The starting design was a 70-residue helical minibinder that lay against a Mesotoga protein annotated as a replicative helicase inhibitor G39P N-terminal domain-containing protein. All structures and binding outcomes described here were computational predictions, and none was measured.

The target sequence, possibly a single domain of that protein, was: MDRNTFAEGLAVLMMAFPGFTLDRPAAELWYKMLSDISDTAFSAAVHRLVMTTHRAPTIAAIRKAALDETKNSLSAEDAWQIVIEDVHKYGIYDEQFYDDPRLENAKRTIGWQELCDMTGESRRVVRAQFIRAYESYDFKEDDKALNGKKEEVNNELLSKLFGGVLPGERAAEGAVER

The starting binder sequence was: SPPPMTLEEAARLFARKRGVSVETALERLREERRAYQEEGNARLLVRVAAFVADTEDEYWDAFYLLFQPD

Structure prediction before any mutation:
């Protein structure tokens, strides 16, 4: 797990559980003890714990939730296979709905009709769109019912972070510190 | 204990590394703190902490500063 992903999760836990914090030695210990967990599994574990527990979790609780997320987390390729098998099996009049919010969101981003109407030629493009939506799923932002307008905002924020402010203002020369 | 890093100090570090004005850096830091406080979005603010810090201690100083409740 990347240190930034851990710090993001720690920030979420501190907001969700009033009075919860870690001092630096504790934060370093927690990161070390959780560092073998993937970014995706850790972020999903934190989000689930925030929604399901009354108290701030322990290291052990995070590890268990992350292992459960890893066991239950389908790869994007496996998720794609589930959807296209269901598209072939059920067809346009019998749309399937998934309890996995990442899978359901990726399906909804493409649309059941478009998934059913894919040709051999369009399948490569639709698959790429599905995988991107599946892998970029933000559990917190989905709760706001925003439909994808966030990619425009995220592009502006990423531009600000690179030191190139809005597009065209400081093309590349001030974008990244050397 | 040493005084914690202030928002102005974090903005000066950001401005120096990015080649932008301190005022521009402050506006960016305030916007990212607002996103965290209102939306729970920590991603960009953590990246700011990583960007301004040259050491692990500076990283955690910036982290605790940027994520402090008001």
């Amino acid at each position: 797990m990347d240190r930034n992903t851990f710090a993001e999760g720690l920030a979420v836990l501190m907001m969700a559980f009033p009075g919860f914090t870690l001092d630096r030695p504790a934060a370093e210990l927690w990161y070390k003890m959780l560092s073998d967990i993937s970014d995706t599994a850790f972020s999903a574990a934190v989000h689930r714990l925030v929604m399901t527990t009354h108290r701030a979790p322990t290291i052990a609780a995070i590890r268990k939730a992350a292992l459960d997320e890893t066991k239950n987390s389908l790869s994007a390729e496996d998720a794609w296979q589930i959807v296209i098998e269901d598209v072939h099996k059920y067809g346009i009049y019998d749309e399937q709905f998934y309890d996995d919010p990442r899978l359901e969101n990726a399906k909804r981003t493409i649309g059941w009709q478009e998934l059913c109407d894919m040709t051999g030629e369009s399948r490569r493009v639709v698959r790429a769109q599905f995988i991107r939506a599946y892998e970029s799923y933000d559990f917190k932002e989905d709760d706001k019912a925003l439909n994808g307008k966030k990619e425009e905002v995220n592009n502006e924020l990423l531009s600000k972070l690179f030191g190139g402010v809005l597009p065209g203002e400081r093309a590349a020369e001030g974008a990244v510190e050397r | 204990s040493p005084p914690p890093m202030t928002l102005e100090e974090a903005a000066r570090l950001f401005a120096r590394k990015r080649g932008v004005s301190v005022e521009t850096a402050l506006e960016r830091l305030r916007e990212e703190r607002r996103a965290y406080q209102e939306e729970g979005n920590a991603r960009l603010l953590v990246r700011v902490a990583a960007f301004v810090a040259d050491t692990e201690d500076e990283y955690w100083d910036a982290f605790y500063l940027l994520f402090q409740p008001d």

The binder's fourth helix presented Tyr59, Trp60, Phe63, Tyr64 and Phe67 to a largely helical surface near the target's N terminus. Beside these rings, binder Glu56 formed a salt bridge with target Arg3, and binder Asp57 and Asp61 paired with target Arg24. The second and third binder helices added contacts around target Glu8, Ala11 and Met15, while binder Arg18 and Leu44 reached the target's C-terminal region. Each mutant carried one swap in the binder and was compared with the incumbent, the best design up to that point.

The swap F63W enlarged a fourth-helix ring that rested on target Ala7, Leu10, Ala11 and Met14. Predicted binding was essentially unchanged, and the incumbent stayed. In a shifted pose, tryptophan kept those neighbours and hydrogen-bonded to the Ala7 backbone, while binder Tyr64 gained a bond to the backbone of target Asp23. The site apparently accommodated a larger ring without rewarding it.

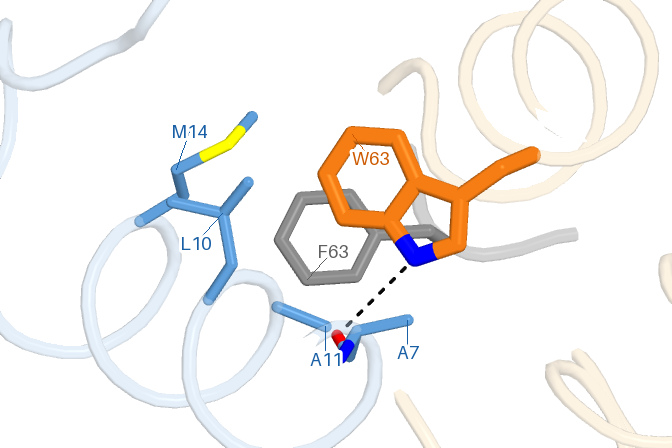
F63W is shown with the old side chain in gray, the new one in orange, and target Ala7, Leu10, Ala11 and Met14 in blue. These views use one predicted model apiece and draw its polar contacts as dashes; the description keeps to bonds found in a majority of the models.

D57Y replaced the aspartate that paired with target Arg24 and lay close to the like-charged target Glu28. The result was a predicted loss. The mutant could not be placed reliably on the target, so its contacts were unknown, but a bulky neutral ring was plausibly a worse partner for the arginine than a small carboxylate.

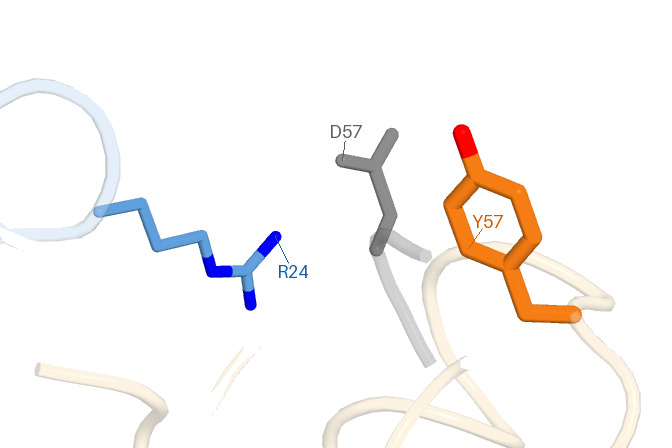
D57Y is overlaid on the incumbent's pose beside target Arg24.

Further along the same helix, Y64P exchanged a tyrosine that hydrogen-bonded to the backbone of target Leu22. This mutant was a poorer predicted binder, and no dependable model of its complex emerged. Proline lacks the amide hydrogen that helices rely on, so it may have distorted the binding helix as well as removing an aromatic surface.

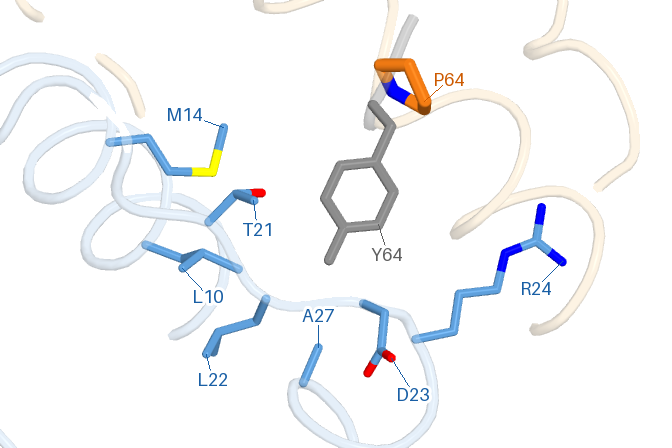
Y64P is laid onto the incumbent's pose near target Met14, Leu22, Asp23 and Arg24.

W60Y altered the fourth-helix tryptophan that lay against target Phe6, Ala7, Arg24 and Ala27. The swap was expected to reduce affinity. Its binding geometry remained uncertain, although a single ring probably could not span these two stretches of the target as the broad indole had.

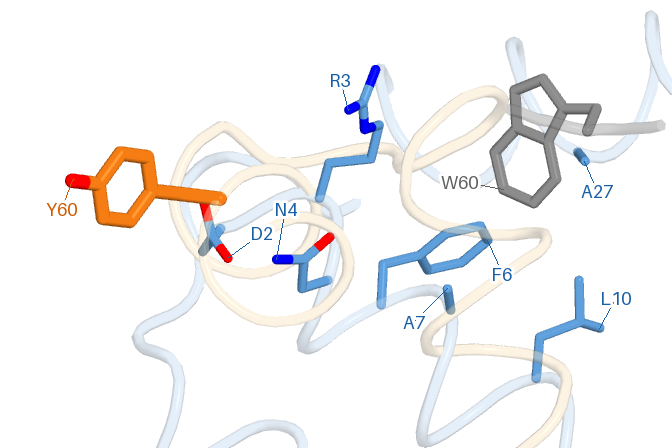
W60Y is superimposed on the incumbent's pose, with target Phe6, Ala7, Leu10 and Ala27 nearby.

At the adjacent position, Y59W replaced a tyrosine that touched target Arg3 and Ala7 and hydrogen-bonded to Asn4. A predicted loss followed, leaving the starting design as incumbent. With no trustworthy pose to inspect, one could only infer that the indole was too large or awkwardly shaped for this spot.

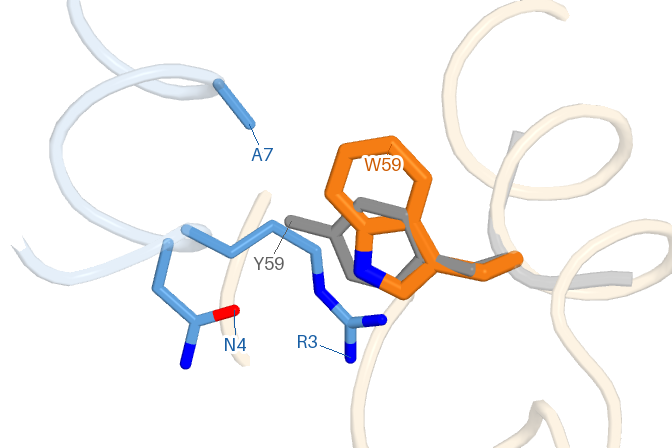
Y59W is placed on the incumbent's pose next to target Arg3, Asn4 and Ala7.

Y64F removed only the hydroxyl from the tyrosine that bonded to the backbone of target Leu22. This was a predicted gain, and the mutant became the incumbent. The binder shifted, and Phe64 settled against target Met14, Leu22, Asp23, Arg24 and Ala27. Elsewhere, binder Glu56 approached the like-charged target Glu28, and binder Arg18 lost its bond to the backbone of target Phe162. Freed from having to satisfy a polar group, the ring probably packed well enough to outweigh those costs.

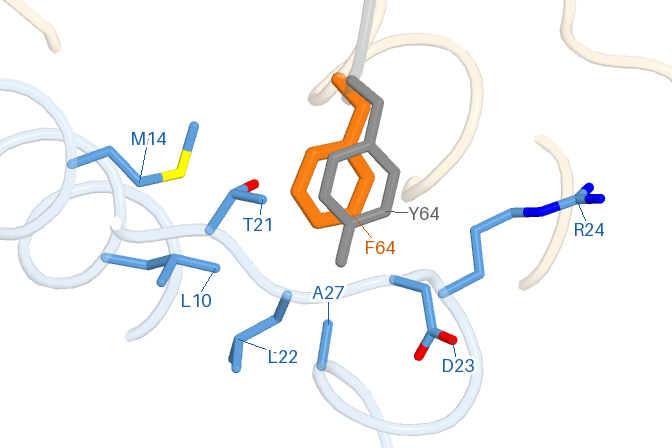
Y64F is shown among target Met14, Leu22, Asp23, Arg24 and Ala27.

On that background, Y59F trimmed the tyrosine that met target Arg3 and Ala7 and bonded to Asn4. The swap was expected to enhance affinity and was carried forward. Phenylalanine gave up the hydrogen bond but retained the packing, and a shift in pose separated binder Glu56 from target Glu28. Relief of that repulsion may have helped. Taken with the tryptophan result, this suggested a site suited to a plain single ring.

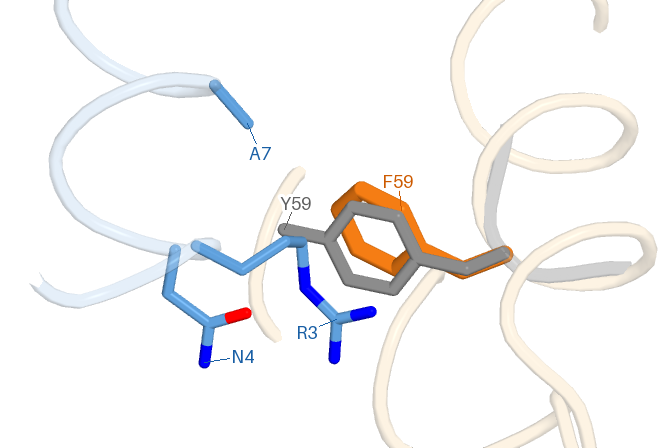
Y59F appears beside target Arg3, Asn4 and Ala7, with the previous binder laid onto the new pose.

F63V put a short, branched side chain in place of the ring covering target Ala7, Leu10, Ala11 and Met14. The predicted loss was large. Valine reached only Ala7, and as the binder moved, its Trp60 lost touch with target Arg3 and Ala27. New contacts from binder Tyr36, Glu56 and Phe67 did not compensate. Since tryptophan had been tolerated, this hydrophobic patch seemed to need a large side chain.

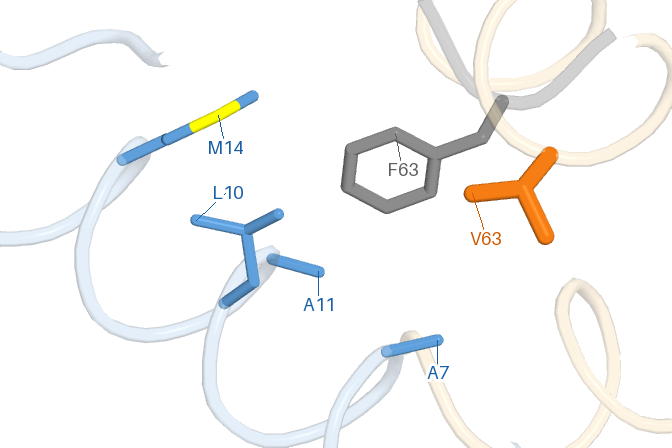
F63V is shown facing target Ala7, Leu10, Ala11 and Met14.

W60F exchanged the tryptophan that, in the incumbent, contacted target Arg3, Phe6, Ala7, Arg24, Ala27 and Glu28. The mutant was a far poorer predicted binder, and its placement on the target was unreliable. Both single-ring replacements had now fallen short, with or without a hydroxyl, which pointed to the indole's size and shape as the likely requirement.

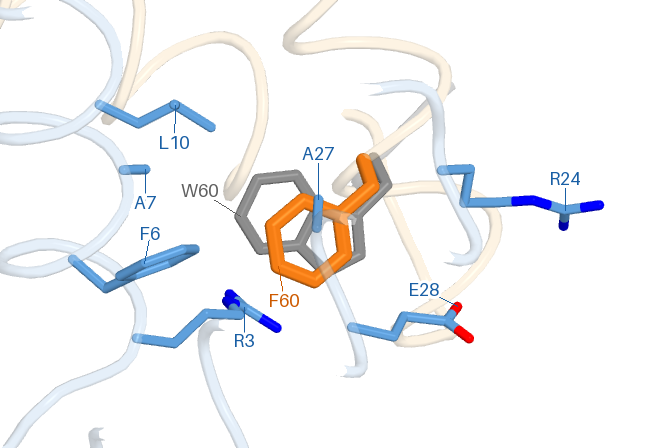
W60F is shown with target residues including Phe6, Ala7, Arg24 and Ala27.

In the binder's second helix, R28D reversed the charge of an arginine that had no consistent contact with the target. Predicted affinity stayed about level, and the swap was not kept. Binder Asp28 and Glu32 both met target Leu161 in a shifted pose, but acidic side chains presumably gained little from lying against a leucine.

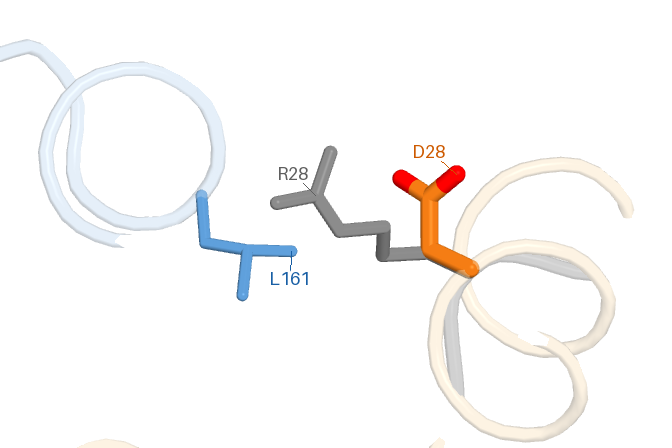
R28D appears near target Leu161, with the incumbent laid onto the mutant's pose.

D57T substituted threonine for the aspartate that now leaned on target Arg24, still near target Glu28. It was expected to reduce affinity sharply, and no convincing bound arrangement was found. Threonine and tyrosine differ greatly in size, yet both fared badly, suggesting that the negative charge beside Arg24 mattered. Threonine's branching close to the backbone may also have disfavored the helix.

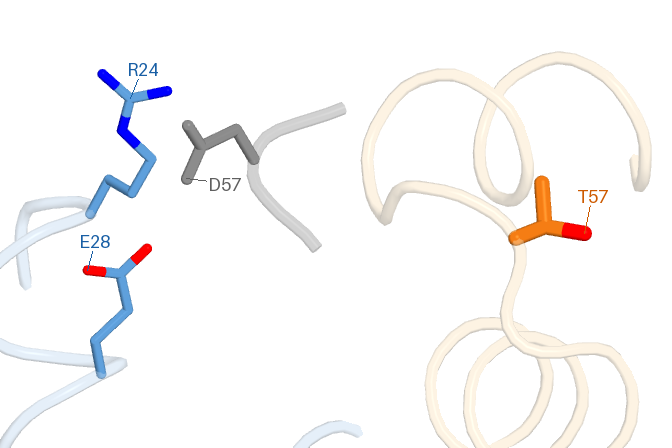
D57T is overlaid on the incumbent's pose near target Arg24 and Glu28.

Near the end of the fourth helix, F67M replaced a ring whose only partner was target Ala11. A large predicted gain made this mutant the incumbent. Methionine reached both Ala11 and Met14 of the target, and the adjusted pose let binder Tyr36 settle against Ala11 too. The flexible, unbranched chain probably followed this nonpolar surface more closely than a rigid ring could.

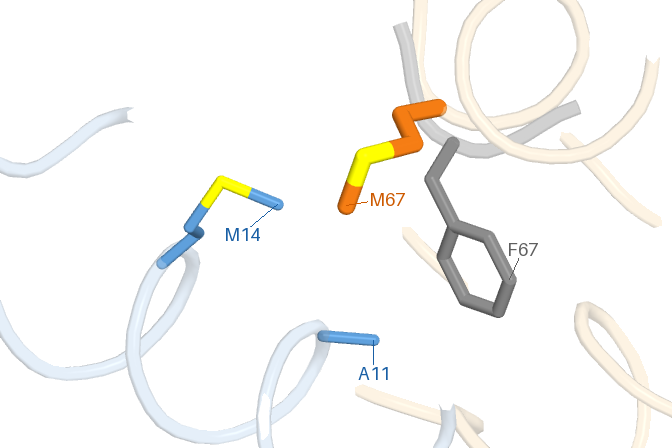
F67M is shown against target Ala11 and Met14.

P4S changed a proline in the binder's N-terminal loop that made no lasting contact with the target. The predicted effect was neutral, and proline was retained. Serine likewise stayed off the interface, which probably explained the indifference, although a shift in pose brought binder Arg43 near the like-charged target Arg170.

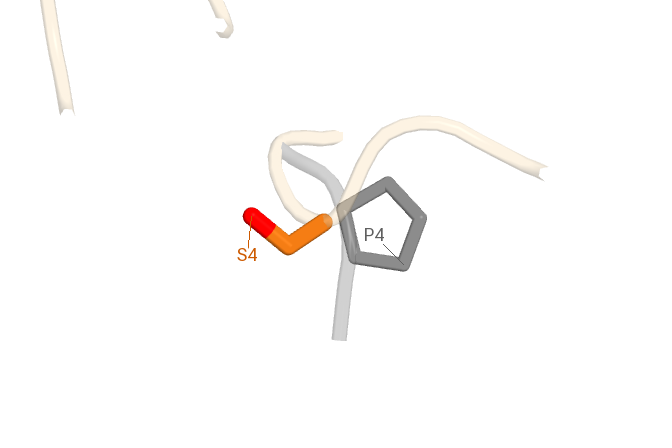
P4S is shown with the incumbent laid onto the mutant's pose and no target residue close enough to draw.

R18H replaced a first-helix arginine that had touched target Leu161 and Phe162 in the starting design but had no stable partner in the incumbent. The mutant was a poorer predicted binder and was set aside. The pose shifted, but histidine found no stable partner either, so the contacts did not explain the loss.

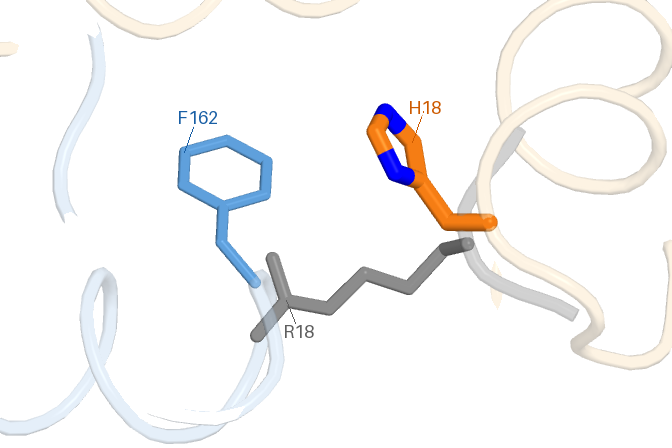
R18H appears near target Phe162, with the incumbent superimposed on the mutant's pose.

R28N introduced a neutral amide in place of the second-helix arginine, which still lacked a regular target contact. Predicted binding was comparable, and the incumbent stood. Binder Asn28 touched target Leu161, and in the altered pose binder Arg18 bonded to that residue's backbone and rested on target Phe162. Binder Glu31 also formed a salt bridge with target Lys160. As with aspartate, extra contacts in this region appeared to add little.

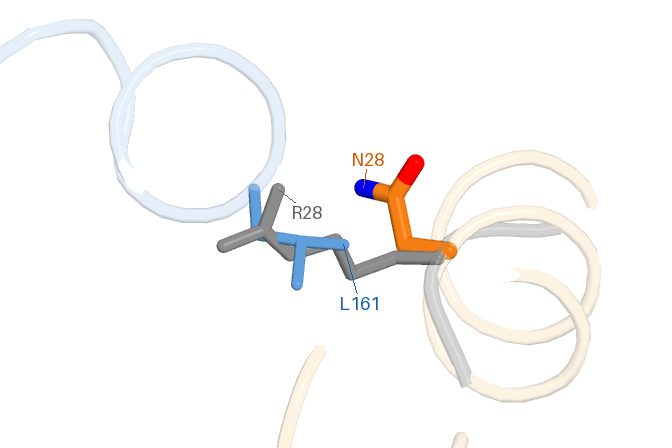
R28N appears beside target Leu161, with the incumbent laid onto the mutant's pose.

The best design overall combined Y64F, Y59F and F67M. It was a far better predicted binder than the starting design, and its interface was modelled with confidence.

Its sequence was: SPPPMTLEEAARLFARKRGVSVETALERLREERRAYQEEGNARLLVRVAAFVADTEDEFWDAFFLLMQPD

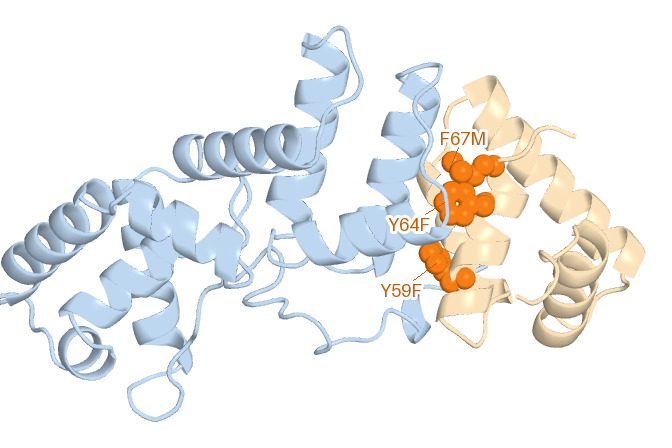
The whole final complex is shown with the target in pale blue, the binder in pale orange, and the side chains changed by Y59F, Y64F and F67M as orange spheres.

The predictions favored a binder whose fourth helix laid well-fitted hydrophobic side chains across the target's N-terminal helices. They called for tryptophan at binder position 60, spanning target Phe6, Ala7, Arg24 and Ala27, and a large aromatic at 63 over target Leu10, Ala11 and Met14. Phenylalanine was preferred to hydrogen-bonding tyrosine at 59 and 64, and flexible methionine to phenylalanine at 67. At the rim, they favored aspartate at 57 beside target Arg24. Binder Glu56, Asp61 and Arg43 supplied further salt bridges, and Tyr36, Ala42 and Val46 further packing, although none of these was varied.

The changes to avoid, by the same predictions, were smaller side chains at 60 or 63, tryptophan at 59, proline at 64, loss of the acid at 57 and, for unclear reasons, histidine at 18. Added contacts around target Leu161 brought no predicted benefit, whereas every predicted gain came from refining the nonpolar face of the fourth helix.